The target was a bacterial DNA-binding response regulator.

Target sequence: MTPIRVVLVDDHRVVTQSLKAWLESFPDIRVVGVAANGESAIDRIVEWSPDVVLQDLLMPGGIDGIETTKRIRQLCPSTRVIALTASIDEPRMTGVLRAGASGYVRKNAEPEALVDAVRAVAKGRTVIDPAAARALAEATDTPSESLTPREIDVLRLLALGQSNRDIAAALGVGEETIKTHVSRVLAKLHVDNRAQAIVEALRRRLVSVDEL

Starting minibinder sequence: SMTLKDVFEKLIEAGPKTIQEAVDFLNGEIPKADGKLAGELREVIRKLKASPATTRGEVKYVIYELYVELVILR

Here is the predicted structure of the unmutated complex.
């Protein structure tokens, strides 16, 4: 079995060294790179070609975590990014998800939460810390004009973090049909990726925080 | 002057495999510390001793948790 290839991006050596040791205690995870800042990560990301990047949002100096996420996604579209944060910051959370992150996890979450998030994101799921999801629900938005009932079904399953394969199974259709529905949902919500669609679903109250 | 962050960096470099090894390292740092830092190190030692961590990976995660709590968030 090929381990999940992980890169850590954080300017604190204690963070990167301790998380590397923790993650590598699981046989299905390997840390293939460590970077102290966004610029260094971007320089090496194609060489590393990881499955998952765990990235601190707030790194002093240089480019921030939102820009770093955007550039990693542009350079390595198959690489998934999980943002790590010391505290909830709703504007930065929204920004990093719009930049293409597949996860948002607190640094002080339980030890199992980080490992579970790495595994889930590697399988195509989206993971948002429950406390962060509650902060998003504070926002109010206007209803969508044009989602069909089927598109709403798809959006709700997306918001539960399900992959296209999971959604296809749940709705009894092929994965290609789900790809089409997801594309239409993203277009109608005026968003670029699945994580942004979840944010918009919460903001427009198309999905309840209690369902996540 | 030596800070709590500096001591955590030395601790992770020392590579403790058990809670007791981490505690022993920190006890060795207390005589070198000023009164404020010595108090902080005793707080770290107390929290380490309260941890149920038994594996090398768990010990590293406890160090990570304490660093986030006491250095990054404080």
């Amino acid at each position: 079995m090929t381990p999940i290839r992980v890169v850590l991006v954080d300017d604190h050596r204690v963070v990167t060294q301790s998380l590397k040791a923790w993650l590598e205690s699981f046989p299905d995870i390997r840390v293939v790179g460590v970077a102290a800042n966004g610029e260094s990560a971007i320089d090496r990301i194609v060489e590393w070609s990881p499955d998952v990047v765990l990235q601190d949002l707030l790194m002093p100096g240089g480019i921030d975590g939102i820009e770093t996420t955007k550039r990693i996604r542009q350079l390595c579209p198959s690489t998934r990014v999980i943002a790590l944060t010391a505290s909830i910051d709703e504007p930065r959370m929204t920004g990093v998800l719009r930049a293409g992150a597949s996860g948002y996890v607190r640094k002080n979450a339980e030890p199992e939460a980080l490992v579970d998030a790495v595994r889930a994101v590697a399988k195509g799921r989206t993971v948002i810390d429950p406390a962060a999801a509650r902060a998003l629900a504070e926002a109010t938005d206007t209803p969508s004009e044009s989602l069909t009932p089927r598109e709403i079904d798809v959006l709700r399953l997306l918001a539960l973090g399900q992959s296209n394969r999971d959604i296809a199974a749940a709705l009894g259709v092929g994965e290609e049909t789900i790809k089409t529905h997801v594309s239409r949902v993203l277009a109608k919500l005026h968003v670029d990726n699945r994580a942004q669609a979840i944010v918009e679903a919460l903001r427009r109250r198309l999905v309840s925080v209690d369902e996540l | 002057s030596m800070t709590l962050k500096d001591v955590f960096e030395k601790l992770i470099e020392a590579g403790p495999k058990t809670i007791q090894e981490a505690v022993d390292f920190l006890n060795g740092e207390i005589p070198k510390a000023d009164g404020k830092l010595a108090g902080e190190l005793r707080e770290v030692i107390r929290k380490l001793k309260a941890s149920p961590a038994t594996t090398r990976g768990e010990v590293k995660y406890v160090i990570y948790e304490l660093y986030v709590e006491l250095v990054i968030l404080r």

All structures and effects on binding described here were inferred by computation, and none was observed experimentally.

The binder mutant Y61F/Y67F was much less likely to bind than the starting design, by the model. Both tyrosines lay on helix 4. Y61 had packed against target L19, W22 and P111 and hydrogen-bonded to the backbone of target A109, while Y67 had rested on target H12, V14 and V15 and hydrogen-bonded to H12. The mutant could not be placed reliably on the target. Removing both hydroxyls at once may have cost more than this interface could spare, but neither substitution could be blamed alone. The starting sequence remained the working design.

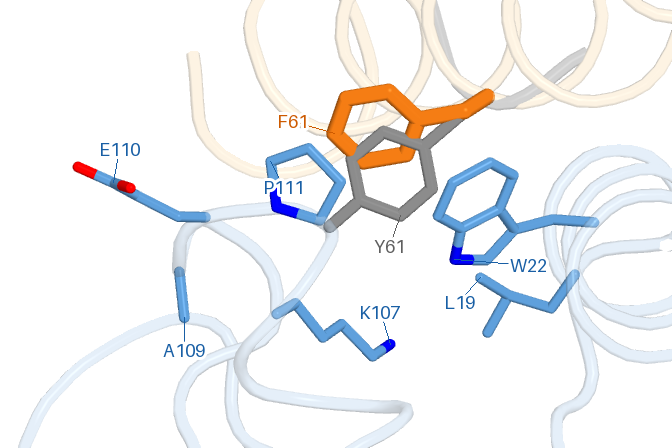
Y61F, overlaid on the earlier design's pose, with the old side chain in gray, the new one in orange and target residues, including L19, W22, A109 and P111, in blue. Here and below, any dashes link polar atoms that lie close in one sampled model; some don't hold up in repeat predictions, and the text doesn't count them.

Y64N, also on helix 4, made predicted binding much less likely. Binder Y64 had laid its ring against target V15, L19 and K107 and formed a hydrogen bond to the K107 backbone. No dependable complex emerged for the mutant. Asparagine can form hydrogen bonds, but was probably too small and polar to cover this largely nonpolar patch.

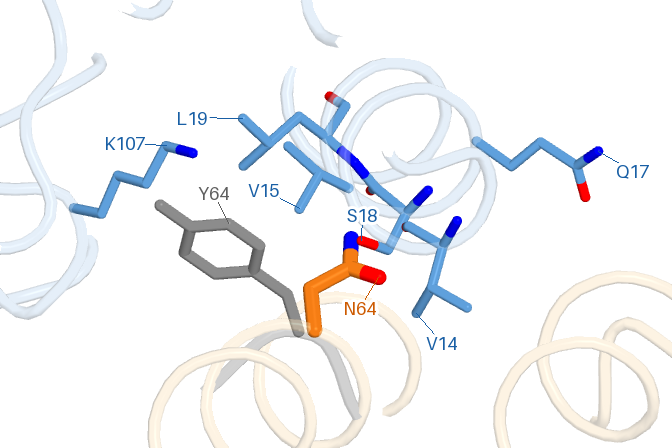
Y64N, overlaid on the earlier design's pose, near target V15, S18, L19 and K107.

With Y64W, the model again found the binder much less likely to bind. The binding geometry was uncertain. Tryptophan retained an aromatic surface, so its greater bulk and differently placed hydrogen-bond donor may have been a poor match for the space between target V15, L19 and K107.

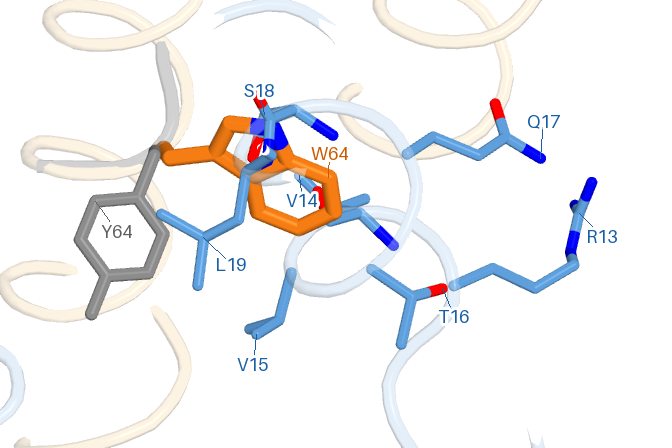
Y64W, superimposed on the earlier design's pose, near target V14, V15, S18 and L19.

The F8W/Y61M mutant was computed to be far less likely to bind. Binder F8, on helix 1, had only grazed target V14, whereas binder Y61 had engaged target L19, W22 and P111. Methionine gave up a flat ring and tryptophan added bulk, but without a reliable structure or single mutants their effects could not be separated.

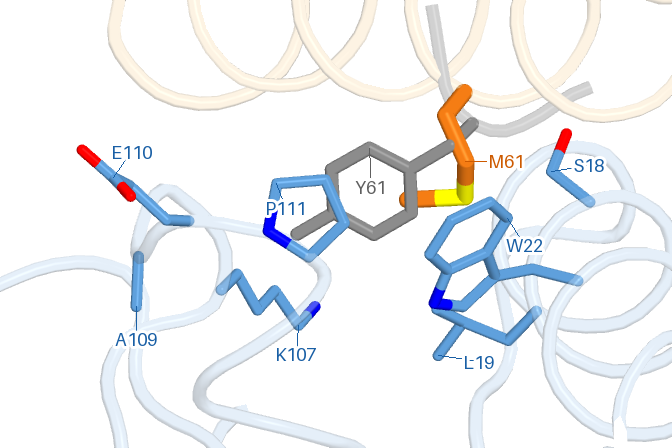
Y61M with target L19, W22, A109 and P111.

G57Q sharply lowered the modelled likelihood of binding. Binder G57, on helix 4, had lightly touched target A21, W22 and S25. Because glycine lacks a side chain, it lets helices approach closely, and glutamine may have obstructed that approach. The model gave no trustworthy arrangement in which to check this.

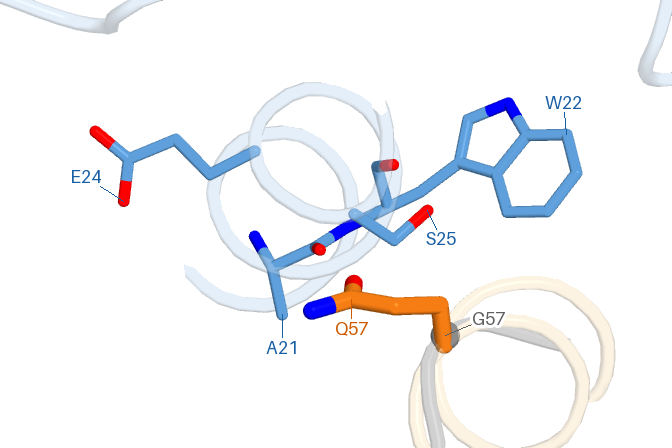
G57Q, overlaid on the earlier design's pose, facing target A21, W22, E24 and S25.

The model rated Y67A less likely to bind than the working design. Alanine removed both the ring that had covered target H12, V14 and V15 and the hydroxyl that had bonded to H12. Lost packing was a plausible cause, although the mutant's position on the target was unresolved.

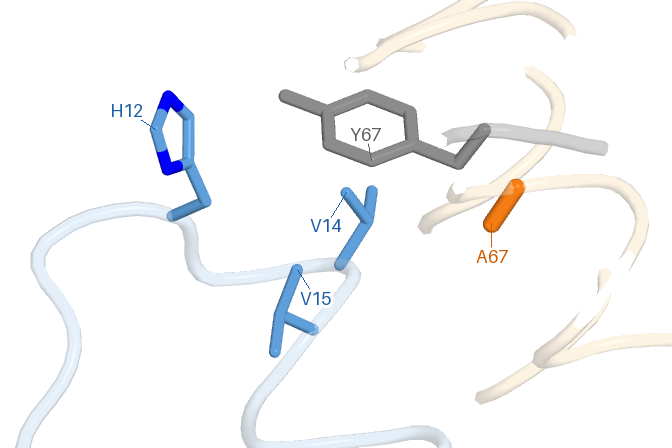
Y67A beside target H12, V14 and V15.

E13W, on helix 1, left the binder much less likely to bind in the prediction. Binder E13 had formed a salt bridge with target R13, and no convincing complex was found with tryptophan in its place. A large, uncharged ring probably suited this polar part of the site poorly.

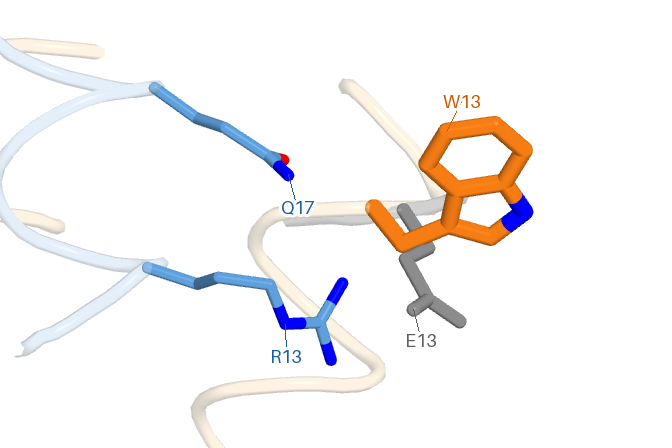
E13W, superimposed on the earlier design's pose, near target R13 and Q17.

For Y64Q, binding was predicted to be far less likely. The mutant had no well-defined placement. Glutamine reaches farther than asparagine, but its flexible amide apparently could not replace a ring against target V15 and L19 either.

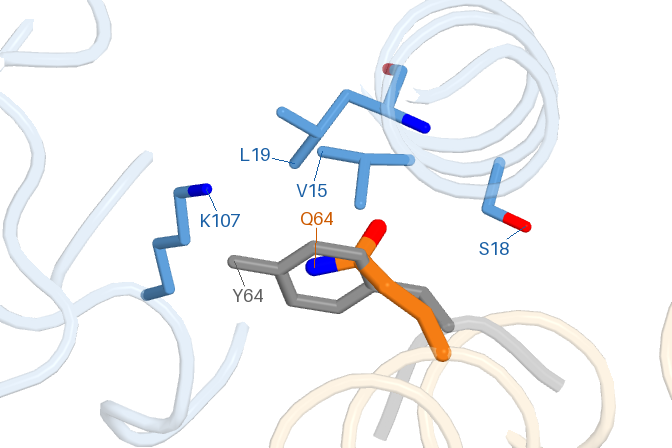
Y64Q with target V15, S18, L19 and K107.

Y64F was less likely to bind, by the model, though the drop was smaller than for the preceding substitutions at this position. Phenylalanine preserved the ring but lacked the hydroxyl for bonding to the target K107 backbone. Although the complex was uncertain, the comparison suggested that both ring shape and hydroxyl contributed. The working design was still the starting sequence.

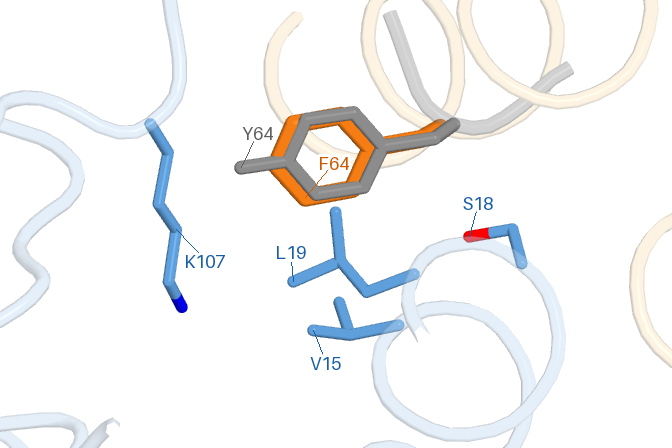
Y64F among target V15, S18, L19 and K107.

I12V, on helix 1, was much more likely to bind, by the model, and became the working design. Binder I12 had contacted target V14, Q17 and S18. Valine, shorter by one carbon, kept only the V14 and Q17 packing, and the salt bridge between binder E13 and target R13 also disappeared. These losses did not explain the gain. One possibility was that the smaller side chain let the binder seat more comfortably against the target helix.

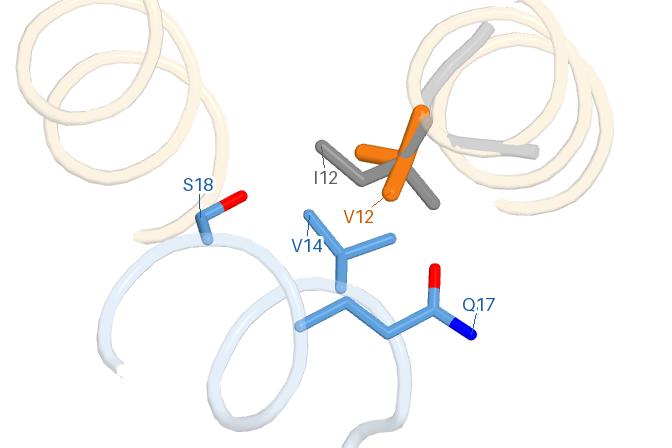
I12V beside target V14, Q17 and S18.

Adding E13D/Y61F made predicted binding more likely, and both substitutions were carried forward. In the working design, binder E13 had only brushed target Q17. The shorter D13 formed a salt bridge with target R13, and binder E9 gained packing against the same arginine. Binder F61 retained contact with target L19, W22 and P111 but lost the hydrogen bond to A109, which was evidently dispensable in this background. The restored charge pair may have supplied the benefit, but neither substitution was tested alone.

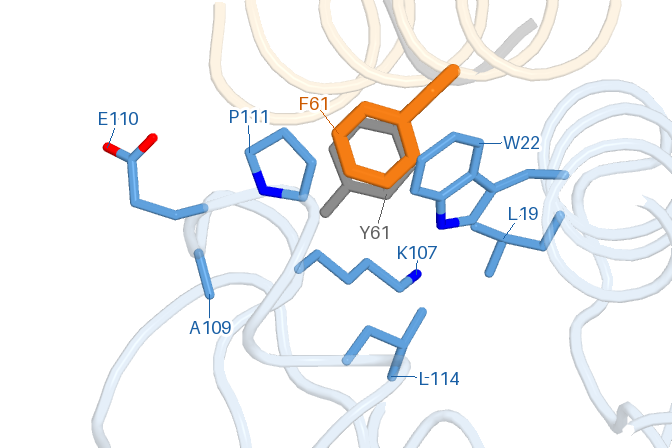
Y61F with target L19, W22, A109, P111 and L114.

Y64N/I72L reduced the computed likelihood of binding and was not retained. Binder N64 still touched target L19 and bonded to the K107 backbone, but no longer packed against V15 or K107. On helix 4, binder L72 met target H12 as isoleucine had. Elsewhere, binder E58, K60 and F61 gained contacts with target W22, S18 and E110, respectively, while binder L73 lost its packing against target N108. The decline was consistent with a need for the ring at binder position 64, although a contribution from I72L could not be excluded.

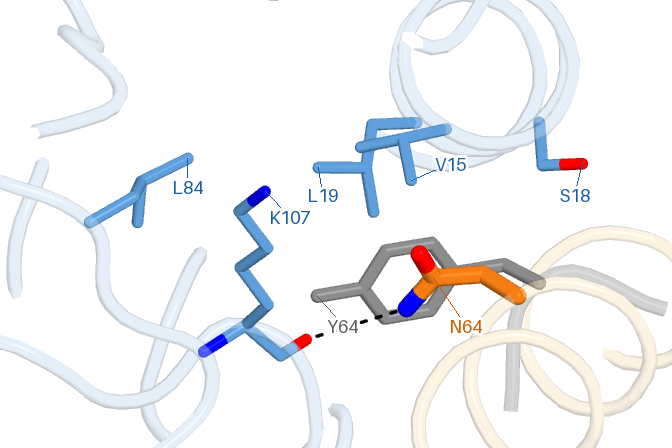
Y64N with target V15, S18, L19, L84 and K107.

The E65Q/Y67F mutant was about as likely to bind as the working design, according to the model, and was set aside. Binder E65, on helix 4, had made only glancing contact with target P111, and Q65 was similarly peripheral to target A109 and P111. Binder F67 kept the packing against target H12, V14 and V15 without the hydrogen bond. Together with Y67A, this suggested that the ring mattered more than the hydroxyl here. The mutant also carried both F61 and F67, a pair that had fared badly in the starting design, so their effect appeared to depend on the surrounding sequence.

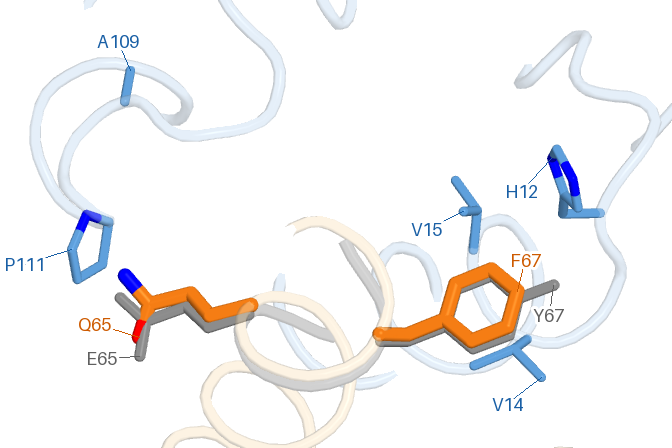
Y67F and E65Q with target H12, V14, V15, A109 and P111.

With I63Y, the modelled binder became more likely to bind, and the substitution entered the working design. Binder I63, on helix 4, had skimmed target V14 and S18, while tyrosine made only marginal contact with S18. The contacts offered no explanation for the improvement.

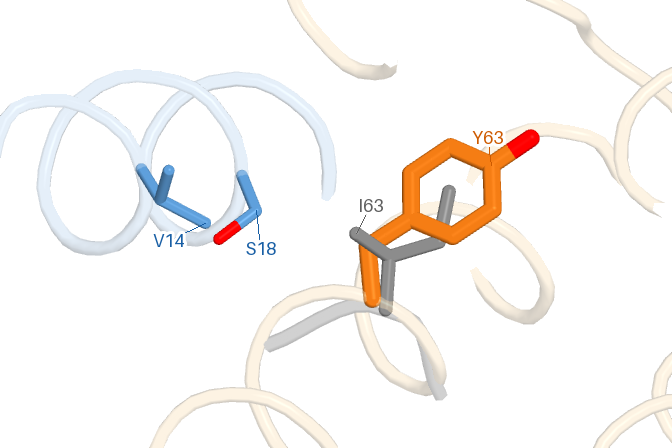
I63Y near target V14 and S18.

K60F raised the predicted likelihood of binding and was kept. Binder K60, on helix 4, had packed against target A21, whereas phenylalanine covered both S18 and A21. Binder D13 also gained a hydrogen bond to target Q17. The small serine and alanine side chains probably left a shallow surface better suited to a flat ring than to a flexible, charged lysine.

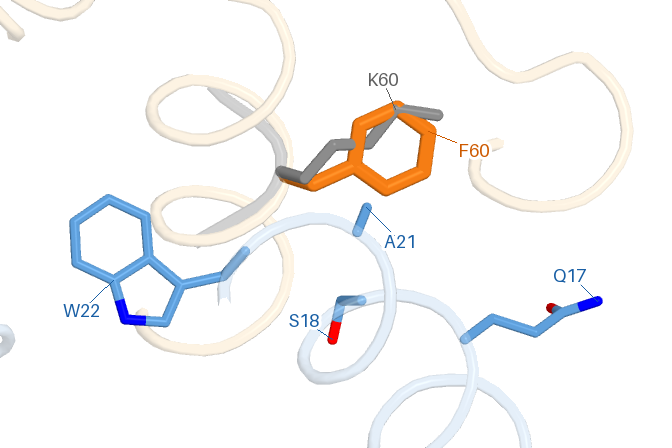
K60F facing target Q17, S18, A21 and W22.

L73R left the computed likelihood of binding essentially unchanged and was not adopted. Binder L73, near the end of helix 4, had rested against target A86 and N108, both of which arginine touched only lightly. That packing therefore seemed to contribute little.

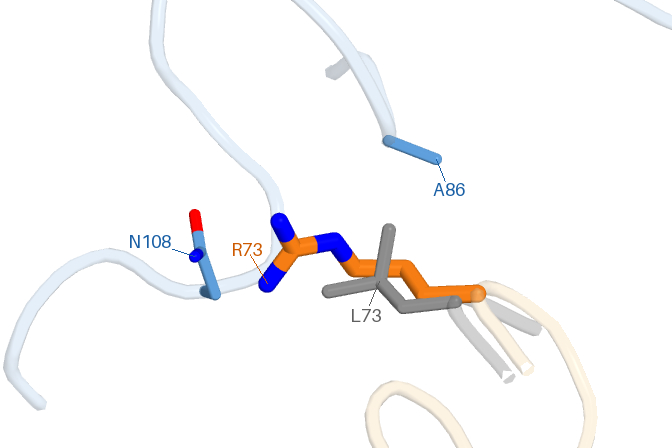
L73R beside target A86 and N108.

The best design overall was I12V/E13D/K60F/Y61F/I63Y. By the model, it was much more likely to bind than the starting design, and its interface was predicted with confidence.

Final minibinder sequence: SMTLKDVFEKLVDAGPKTIQEAVDFLNGEIPKADGKLAGELREVIRKLKASPATTRGEVFFVYYELYVELVILR

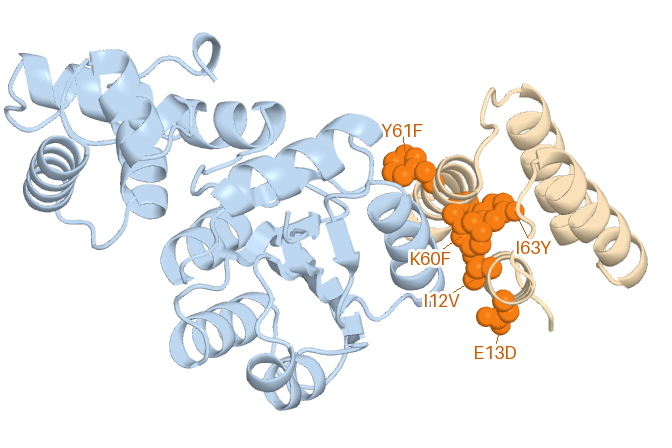
The whole final complex, with the target in pale blue, the binder in pale orange and the side chains that differ from the start as orange spheres.

Taken together, the predictions favored a binder with an aromatic face on helix 4: F60 over target S18 and A21, F61 against target L19, W22 and P111, Y64 against target V15, L19 and K107, and a ring at position 67 over target H12, V14 and V15. Tyrosine, with its hydrogen bond to the target backbone, was preferred to every alternative tried at binder position 64, whereas the need for hydroxyls at 61 and 67 appeared to depend on context. Tyrosine was also favored at binder position 63, for reasons the contacts did not reveal. On helix 1, the predictions favored a compact valine at 12, against target V14 and Q17, and the best design paired acidic side chains at 9 and 13 with target R13. They argued against an amide or an oversized ring at binder position 64, truncation at 67, tryptophan at 13, and glutamine in place of the glycine at 57.